# Shaping a minibinder against a Colletotrichum inhibitor I9 domain-containing protein

One phenylalanine stood out in the target site: it came early in the chain, far in sequence from the site's other strand residues. The target was an inhibitor I9 domain-containing protein from Colletotrichum, possibly just one domain of it, and the binder was a 63-residue minibinder with three helices.

Target sequence: MGSPSGTLRPRASSNFMGLRATGFPPSMTPQEKHLFCDRVNSATTRISSTMAASETPEGYIFVVYFHKTAAADALALLRAADIRVRGHEIQFSWH

Starting binder: SDEPLRALAKKFSEPSFAVVWVRRNAKYQSKRTLLSMIRELLREFFSEEETEEIIEKIEKALQ

A model of the two together, with the target as the first chain:
Amino acid sequence: MGSPSGTLRPRASSNFMGLRATGFPPSMTPQEKHLFCDRVNSATTRISSTMAASETPEGYIFVVYFHKTAAADALALLRAADIRVRGHEIQFSWH
Amino acid sequence: SDEPLRALAKKFSEPSFAVVWVRRNAKYQSKRTLLSMIRELLREFFSEEETEEIIEKIEKALQ
Repeated sequence: MGSPSGTLRPRASSNFMGLRATGFPPSMTPQEKHLFCDRVNSATTRISSTMAASETPEGYIFVVYFHKTAAADALALLRAADIRVRGHEIQFSWH
Repeated sequence: SDEPLRALAKKFSEPSFAVVWVRRNAKYQSKRTLLSMIRELLREFFSEEETEEIIEKIEKALQ
């Protein structure tokens, strides 16, 4: 067994993995943000529902999945889905 | 930084927000799956007791 003997580790690591969505046009409306989140959910529904993030001060949208494997699968699906907002191609990357 | 995740957990700790999210997402996943996702998010920032208390409130509001 390779495990450390009996030592409890702090809960430092998380199963949550974030993706970053960028490339949005300026001045996103609340409706456009909701539609974006619906599009993300639709593209990734066979994996899990998206816990789509609040906006960040840096102007990207944080998208959260609860497993590394779910996040990796979601990233591939989202890149293939070619999601656009007002014609702007939305790019997805690891957070 | 875990600030976006923490902010999301704070939102989901409010039963009124969580209930709306569950109802909106019921067409994609079962209620059990959606509650499990909320539980896992809350566990990152809240105690086990706090998490289950919040989940219980959400479950009651969904009935």

All structures and binding outcomes here were computed, and none was measured at the bench. Each variant was made by swapping binder residues in the running best, initially the starting design.

## 1. T33R

The T33R mutant was predicted to bind about as well as the starting design. The swap put a long, positive side chain on binder helix 3, but neither design settled into a reliable pose, so there were no contacts to compare. The swap was not kept.

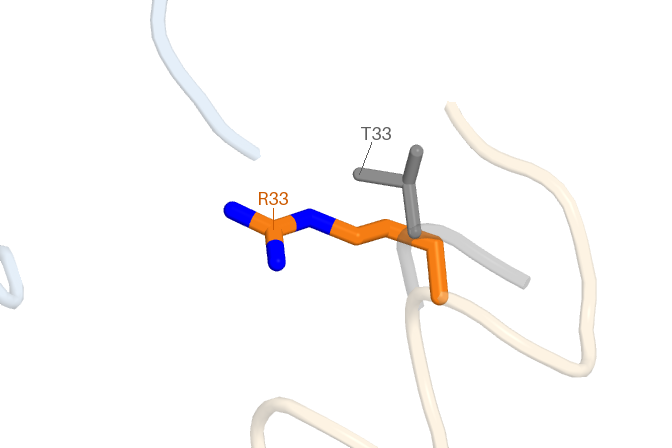
The T33R swap, with the old side chain gray and the new one orange; target residues, blue in close-ups, were too distant to be drawn. Dashes in these pictures mark polar contacts in a single prediction; only those that persist from model to model count as bonds in the text.

## 2. N25Q/L41I/F46Y

In predicted binding, N25Q/L41I/F46Y performed far better than the running best. A defined pose appeared, with Q25 on binder helix 2 hydrogen bonding to target N41, and I41 on helix 3 resting against target F16. The binder's loop residue Y46 made no lasting contact.

Glutamine reaches farther than asparagine, and isoleucine offers an aromatic ring a differently shaped surface than leucine does. Either could have helped, but this variant did not separate them. All three swaps were carried forward.

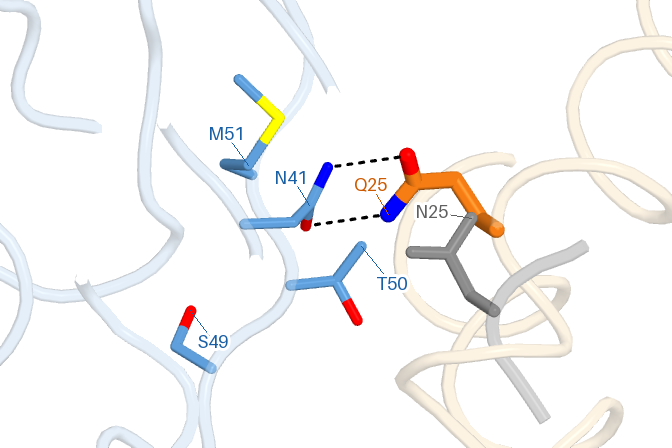
The N25Q swap with target N41, S49, T50 and M51.

## 3. Q25T/Y28S

For Q25T/Y28S, modelled binding was far weaker than that of the running best. Binder Q25 had hydrogen bonded to target N41, while Y28 had lain against N41 and hydrogen bonded to target D38. Neither replacement held a contact, probably because both were too short to reach the target's helix. Contacts elsewhere were reshuffled, and the variant was dropped.

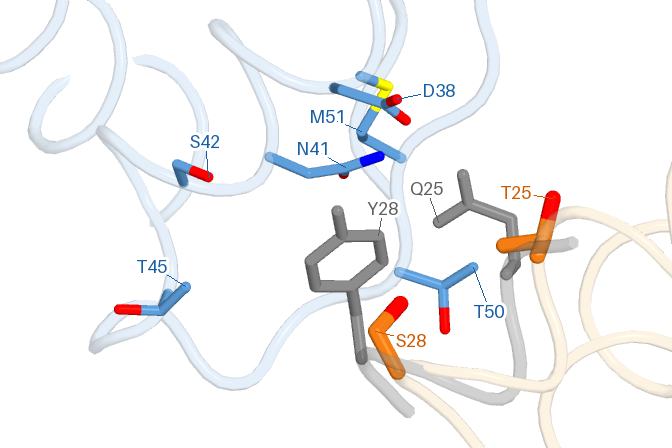
Y28S and Q25T with target residues including D38, N41 and T50.

## 4. L5A

In silico, the affinity of L5A declined sharply relative to the running best. L5, on binder helix 1, had nestled against target F16, F62 and V64, a hydrophobic patch on the strands. With alanine, the binder could no longer be placed reliably, suggesting that a methyl group covered too little of that patch. Leucine stayed.

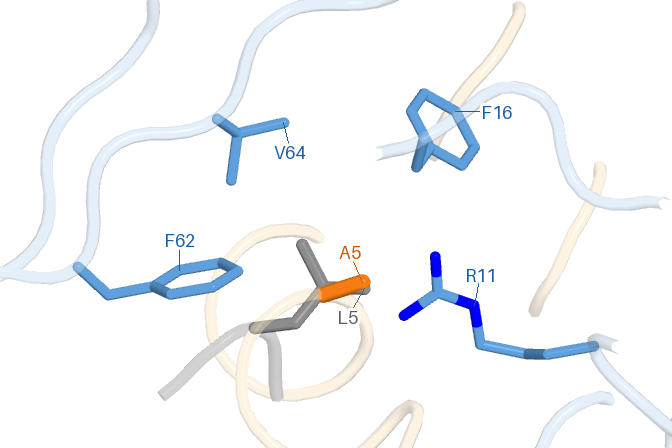
L5A with target R11, F16, F62 and V64.

## 5. L5R/W21R

Following L5R/W21R, the target was expected to be bound far less well than by the running best. Binder L5 had covered the hydrophobic patch, and W21 on helix 2 had lain against target T50 and A52. The variant had no dependable pose and was discarded. Burying charge on these uncharged surfaces was probably costly, though either arginine could have been responsible.

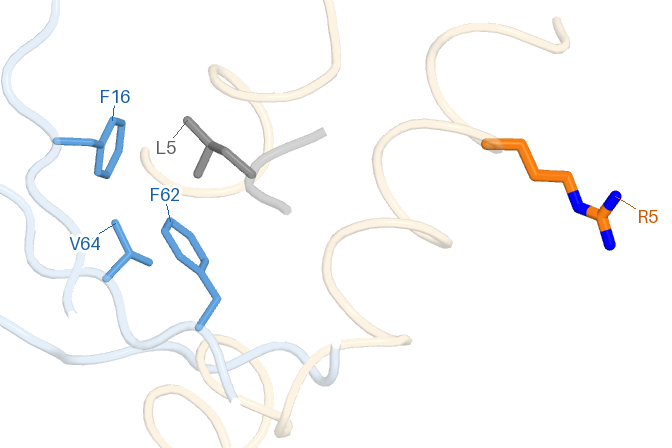
L5R laid onto the earlier design's pose, with target F16, F62 and V64.

## 6. Q29H

The Q29H mutant was predicted to bind more avidly than the running best. Both side chains leaned on target T50 from the loop after binder helix 2, and a salt bridge appeared between binder K27 and target D38. The flat, less flexible histidine may have seated the loop in a way that helped the neighbouring helix. This variant became the running best.

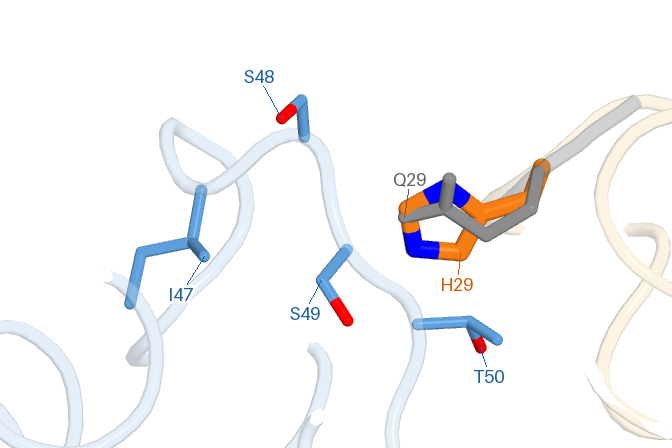
Q29H with target I47, S48, S49 and T50.

## 7. L5A/E44N

Against the target, L5A/E44N performed far worse than the running best in the predictions. Binder L5 and E44, the latter on helix 3, had both touched target F16, and without them no convincing pose emerged. L5A alone had already had that effect, so little could be learned about E44N. Neither was kept.

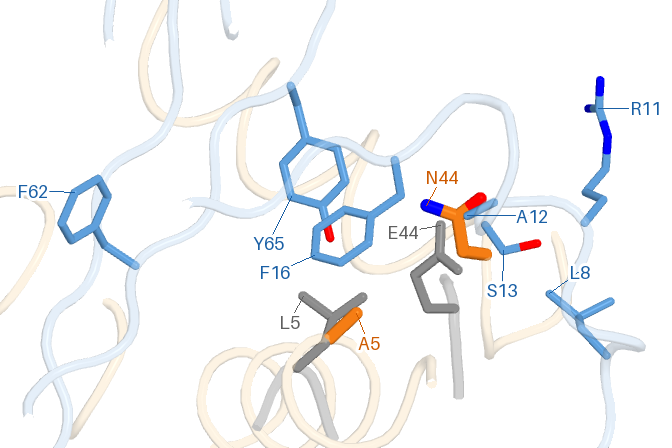
E44N and L5A with target residues including R11, F16 and F62.

## 8. R24K/L34F/F45L

Computed binding for R24K/L34F/F45L was much weaker than for the running best. Binder R24 had pressed against and hydrogen bonded to target H34, binder L34 had met target T50, and binder F45 had grazed target L8. The pose became uncertain, and the swaps were dropped. Lysine lacks arginine's broad guanidinium group, and phenylalanine might have crowded T50, but no single cause was isolated.

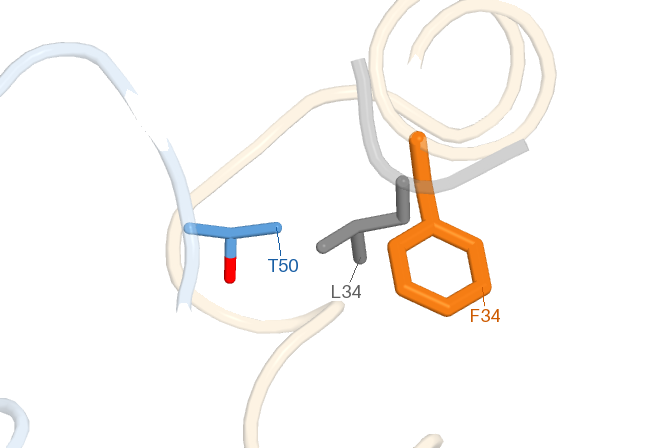
L34F laid onto the earlier design's pose, with target T50.

## 9. R6A/F45W

The modelled affinity of R6A/F45W fell far below that of the running best. Binder R6 had held no steady contact and F45 had only brushed target L8, yet the variant lost its defined pose. The contacts did not explain this result, and the running best stood.

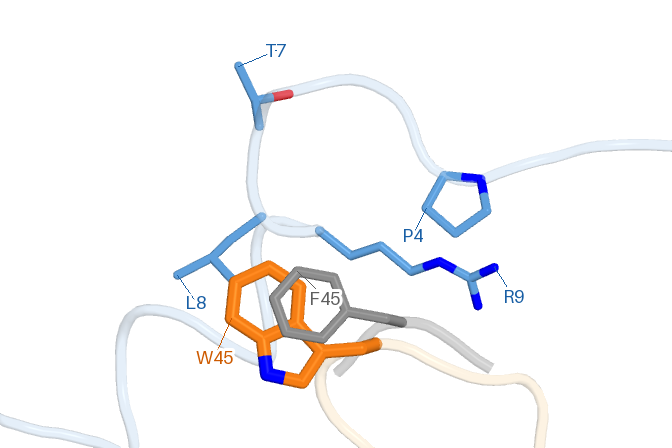
F45W laid onto the earlier design's pose, with target P4, T7, L8 and R9.

## 10. D2V/L8W

After D2V/L8W, the target was predicted to be held far more weakly than by the running best. Binder D2 had made no lasting contact, whereas binder L8 had sat against target A52 and S54. No reliable pose remained. Tryptophan may have been too bulky to fit between helix 1 and that strand, although D2V could have contributed. Both swaps were left behind.

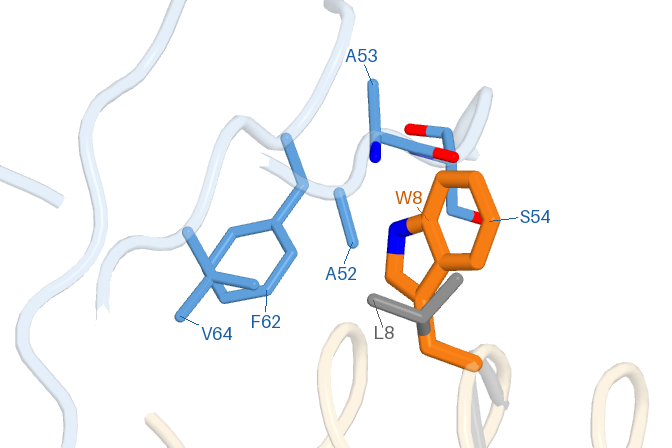
L8W laid onto the earlier design's pose, with target A52, A53, S54, F62 and V64.

## 11. L8I/M37F

The L8I/M37F mutant was expected to bind more tightly than the running best. Binder I8 kept leucine's contacts with target A52 and S54 and added A53 and F62. On binder helix 3, F37 kept methionine's contacts with target F16, T50, V64 and Y65 and extended to M51, A52 and F66.

Both swaps changed shape while staying hydrophobic, which plausibly improved the fit to the strands. Their separate shares were unknown, and both were carried forward.

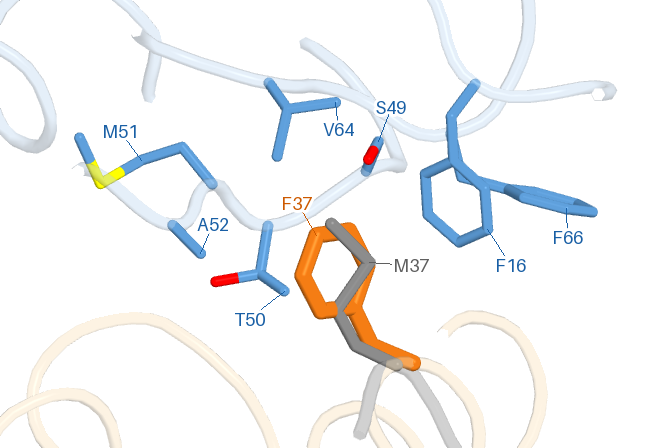
M37F with target residues including F16, M51, A52, V64 and F66.

## 12. F37E

F37E fared far worse than the running best in predicted binding. The binder's ring had occupied the largely nonpolar surface around target F16, V64 and F66, and with glutamate there was no trustworthy pose. Since methionine and phenylalanine had both been accommodated, the likely problem was stripping water from a carboxylate with no charged partner. F37 stayed.

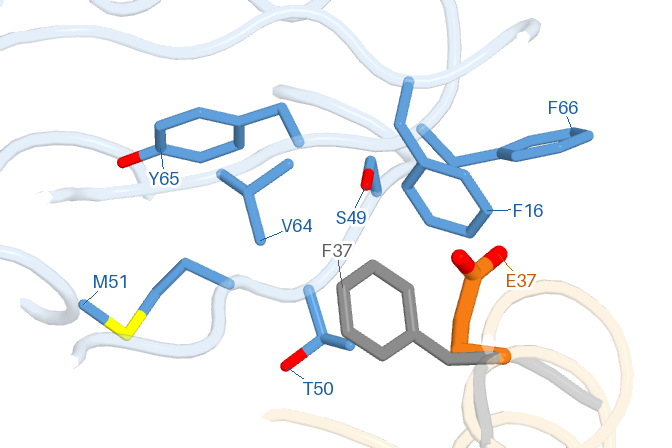
F37E laid onto the earlier design's pose, with target residues including F16, V64 and F66.

## 13. K27R

For K27R, predicted binding was far weaker than that of the running best. Binder K27 had formed a salt bridge with target D38, which arginine scarcely touched. Binder Q25 also lost its hydrogen bond to target N41, and F37 its contact with target V64, while binder D2 gained a salt bridge to target R11. With the charge unchanged, side-chain geometry seemed to matter. Lysine was retained.

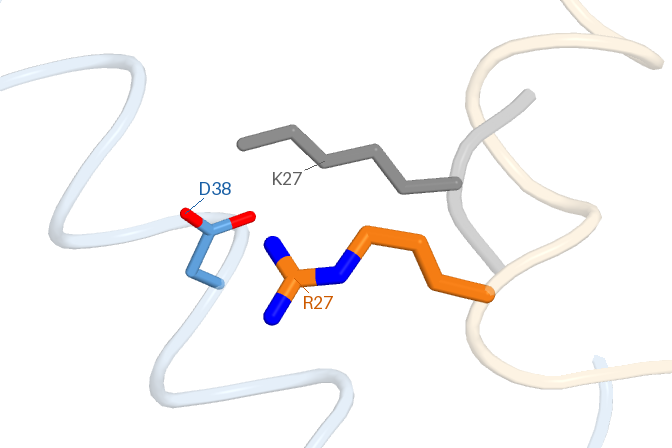
K27R with target D38.

## 14. I8N

In silico, affinity dropped steeply from the running best with I8N. Binder I8 had fitted against target A52, A53, S54 and F62, and asparagine left the binder without a settled pose. The two side chains are similar in size, which pointed to polarity as the trouble. The swap was rejected.

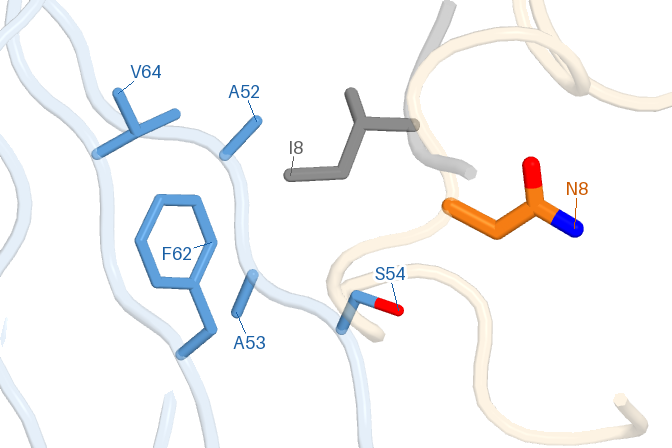
I8N laid onto the earlier design's pose, with target A52, A53, S54, F62 and V64.

## 15. R24V

Following R24V, the target was expected to be bound much less well than by the running best. Valine replaced neither arginine's hydrogen bond to target H34 nor its packing there. The pose shifted, with binder P4 moving from target F62 to Y65, L5 leaving target V64 for Y65, and I8 trading target S54 for T50. The long arginine had apparently helped keep the whole binder in register, and it stayed.

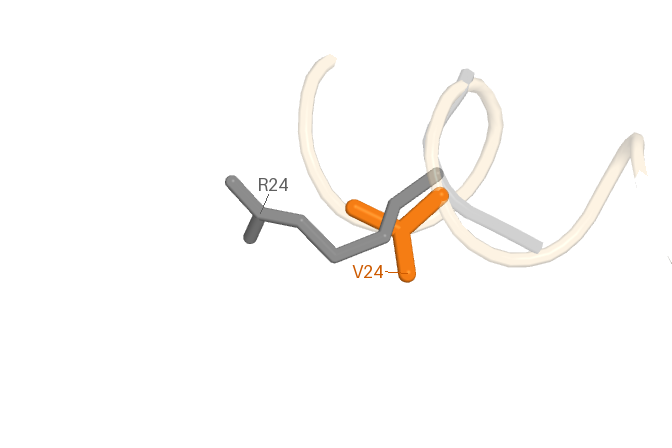
R24V with the old binder laid onto the new pose and no target residue near enough to be drawn.

## 16. I8F/Y28Q

The I8F/Y28Q mutant was predicted to bind far less avidly than the running best. Binder F8 kept isoleucine's contacts and reached target V64, which binder L5 lost. Q28 still touched target N41 but lacked tyrosine's hydrogen bond to D38. Crowding on helix 1, the missing bond, or both may have outweighed a new salt bridge between binder E44 and target R11. Neither swap was kept.

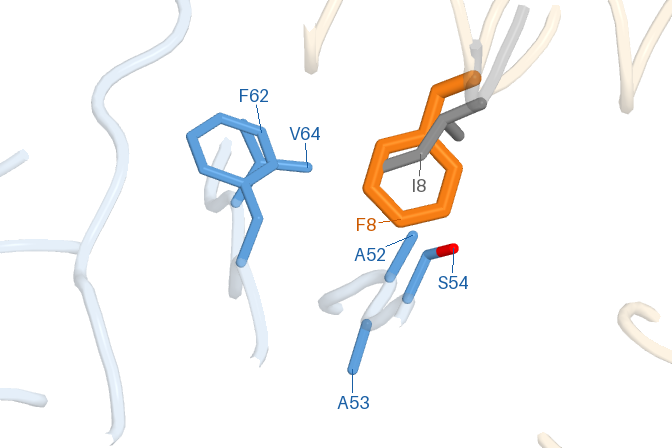
I8F with target A52, A53, S54, F62 and V64.

## 17. H29S

H29S performed far worse than the running best in modelled binding. Histidine had rested on target T50, which serine only skimmed. The pose moved, breaking the hydrogen bonds from binder Q25 to target T50 and from Y28 to target D38, and parting L5 from target V64. Glutamine had also packed here, so serine was probably too small to support the loop. H29 remained.

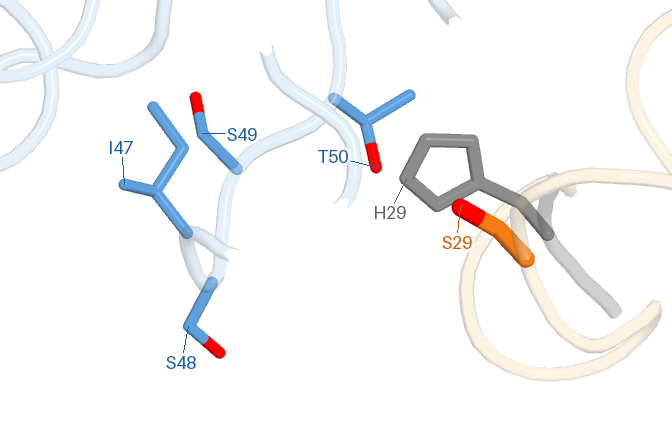
H29S with target I47, S48, S49 and T50.

## 18. R24N/E40Q/I41E

Computed binding of R24N/E40Q/I41E was far weaker than that of the running best. Binder R24 had engaged target H34, E40 had lain along target F16 and F66, and I41 had also met F16. The variant could not be placed with confidence and was dropped. Losing arginine and putting a charge against F16 were both plausible causes, and the effect of E40Q could not be separated.

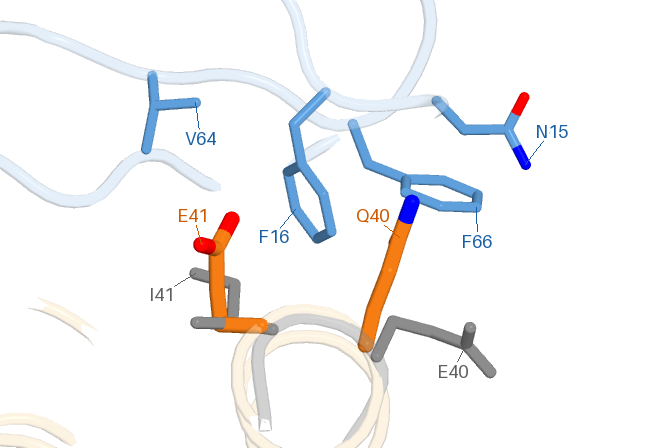
E40Q and I41E laid onto the earlier design's pose, with target N15, F16, V64 and F66.

## 19. Q25N

The predicted affinity of Q25N declined relative to the running best. The restored asparagine kept the hydrogen bond to target N41 but lost the one to T50, and binder F37 slipped off target V64. Glutamine's extra methylene seemed to let it bridge the target's helix and loop. Q25 stayed, and this reversal suggested that N25Q had contributed to the gain in variant 2.

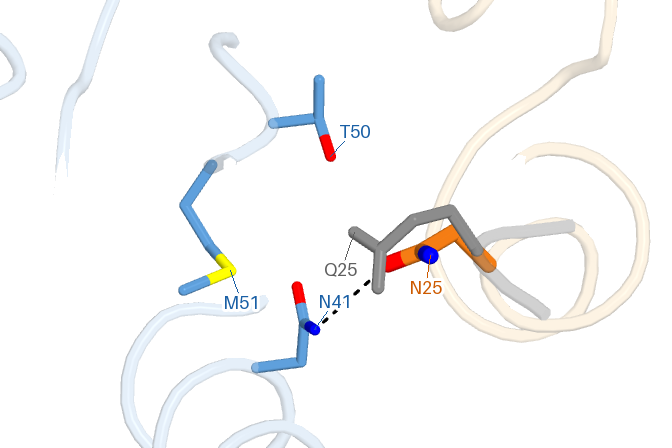
Q25N with target N41, T50 and M51.

## The best design and what the target favored

The overall best was variant 11, which carried L8I/N25Q/Q29H/M37F/L41I/F46Y. It had a confidently modelled interface and was predicted to bind far better than the start.

Final binder: SDEPLRAIAKKFSEPSFAVVWVRRQAKYHSKRTLLSFIREILREFYSEEETEEIIEKIEKALQ

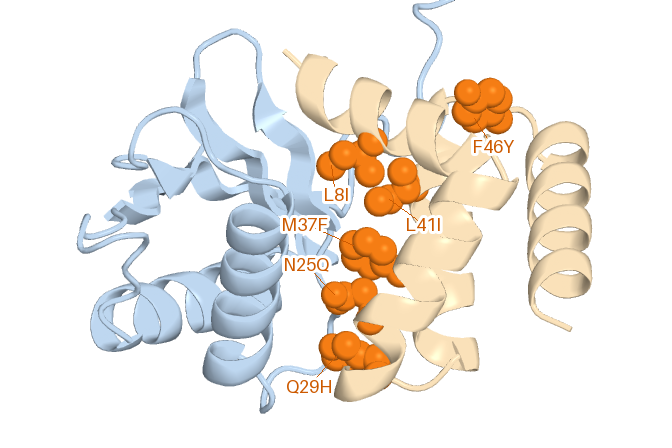
The whole final complex, with the target pale blue, the binder pale orange and side chains that differ from the start as orange spheres.

Over the target's strands, around F16, A52, F62, V64 and F66, the predictions favored well-fitted hydrophobic side chains: leucine at binder position 5, isoleucine at 8 and 41, and phenylalanine at 37. Single swaps supported the importance of positions 5, 8 and 37, whereas 41 was only ever changed in combination.

Along the target's helix and adjoining loop, they favored long or ring-bearing side chains with polar groups: binder R24 for target H34, Q25 for N41 and T50, K27 for D38, and H29 for T50. Binder Y28 met target D38 and N41, though its value was never tested alone.

The predictions argued against shortening binder residues 5, 24, 25 or 29, against a polar residue at 8 or a negative charge at 37, and, less certainly, against large aromatics at 8. Even arginine for lysine at 27 was strongly disfavored, suggesting that this target wanted a match in shape and reach as well as in chemistry.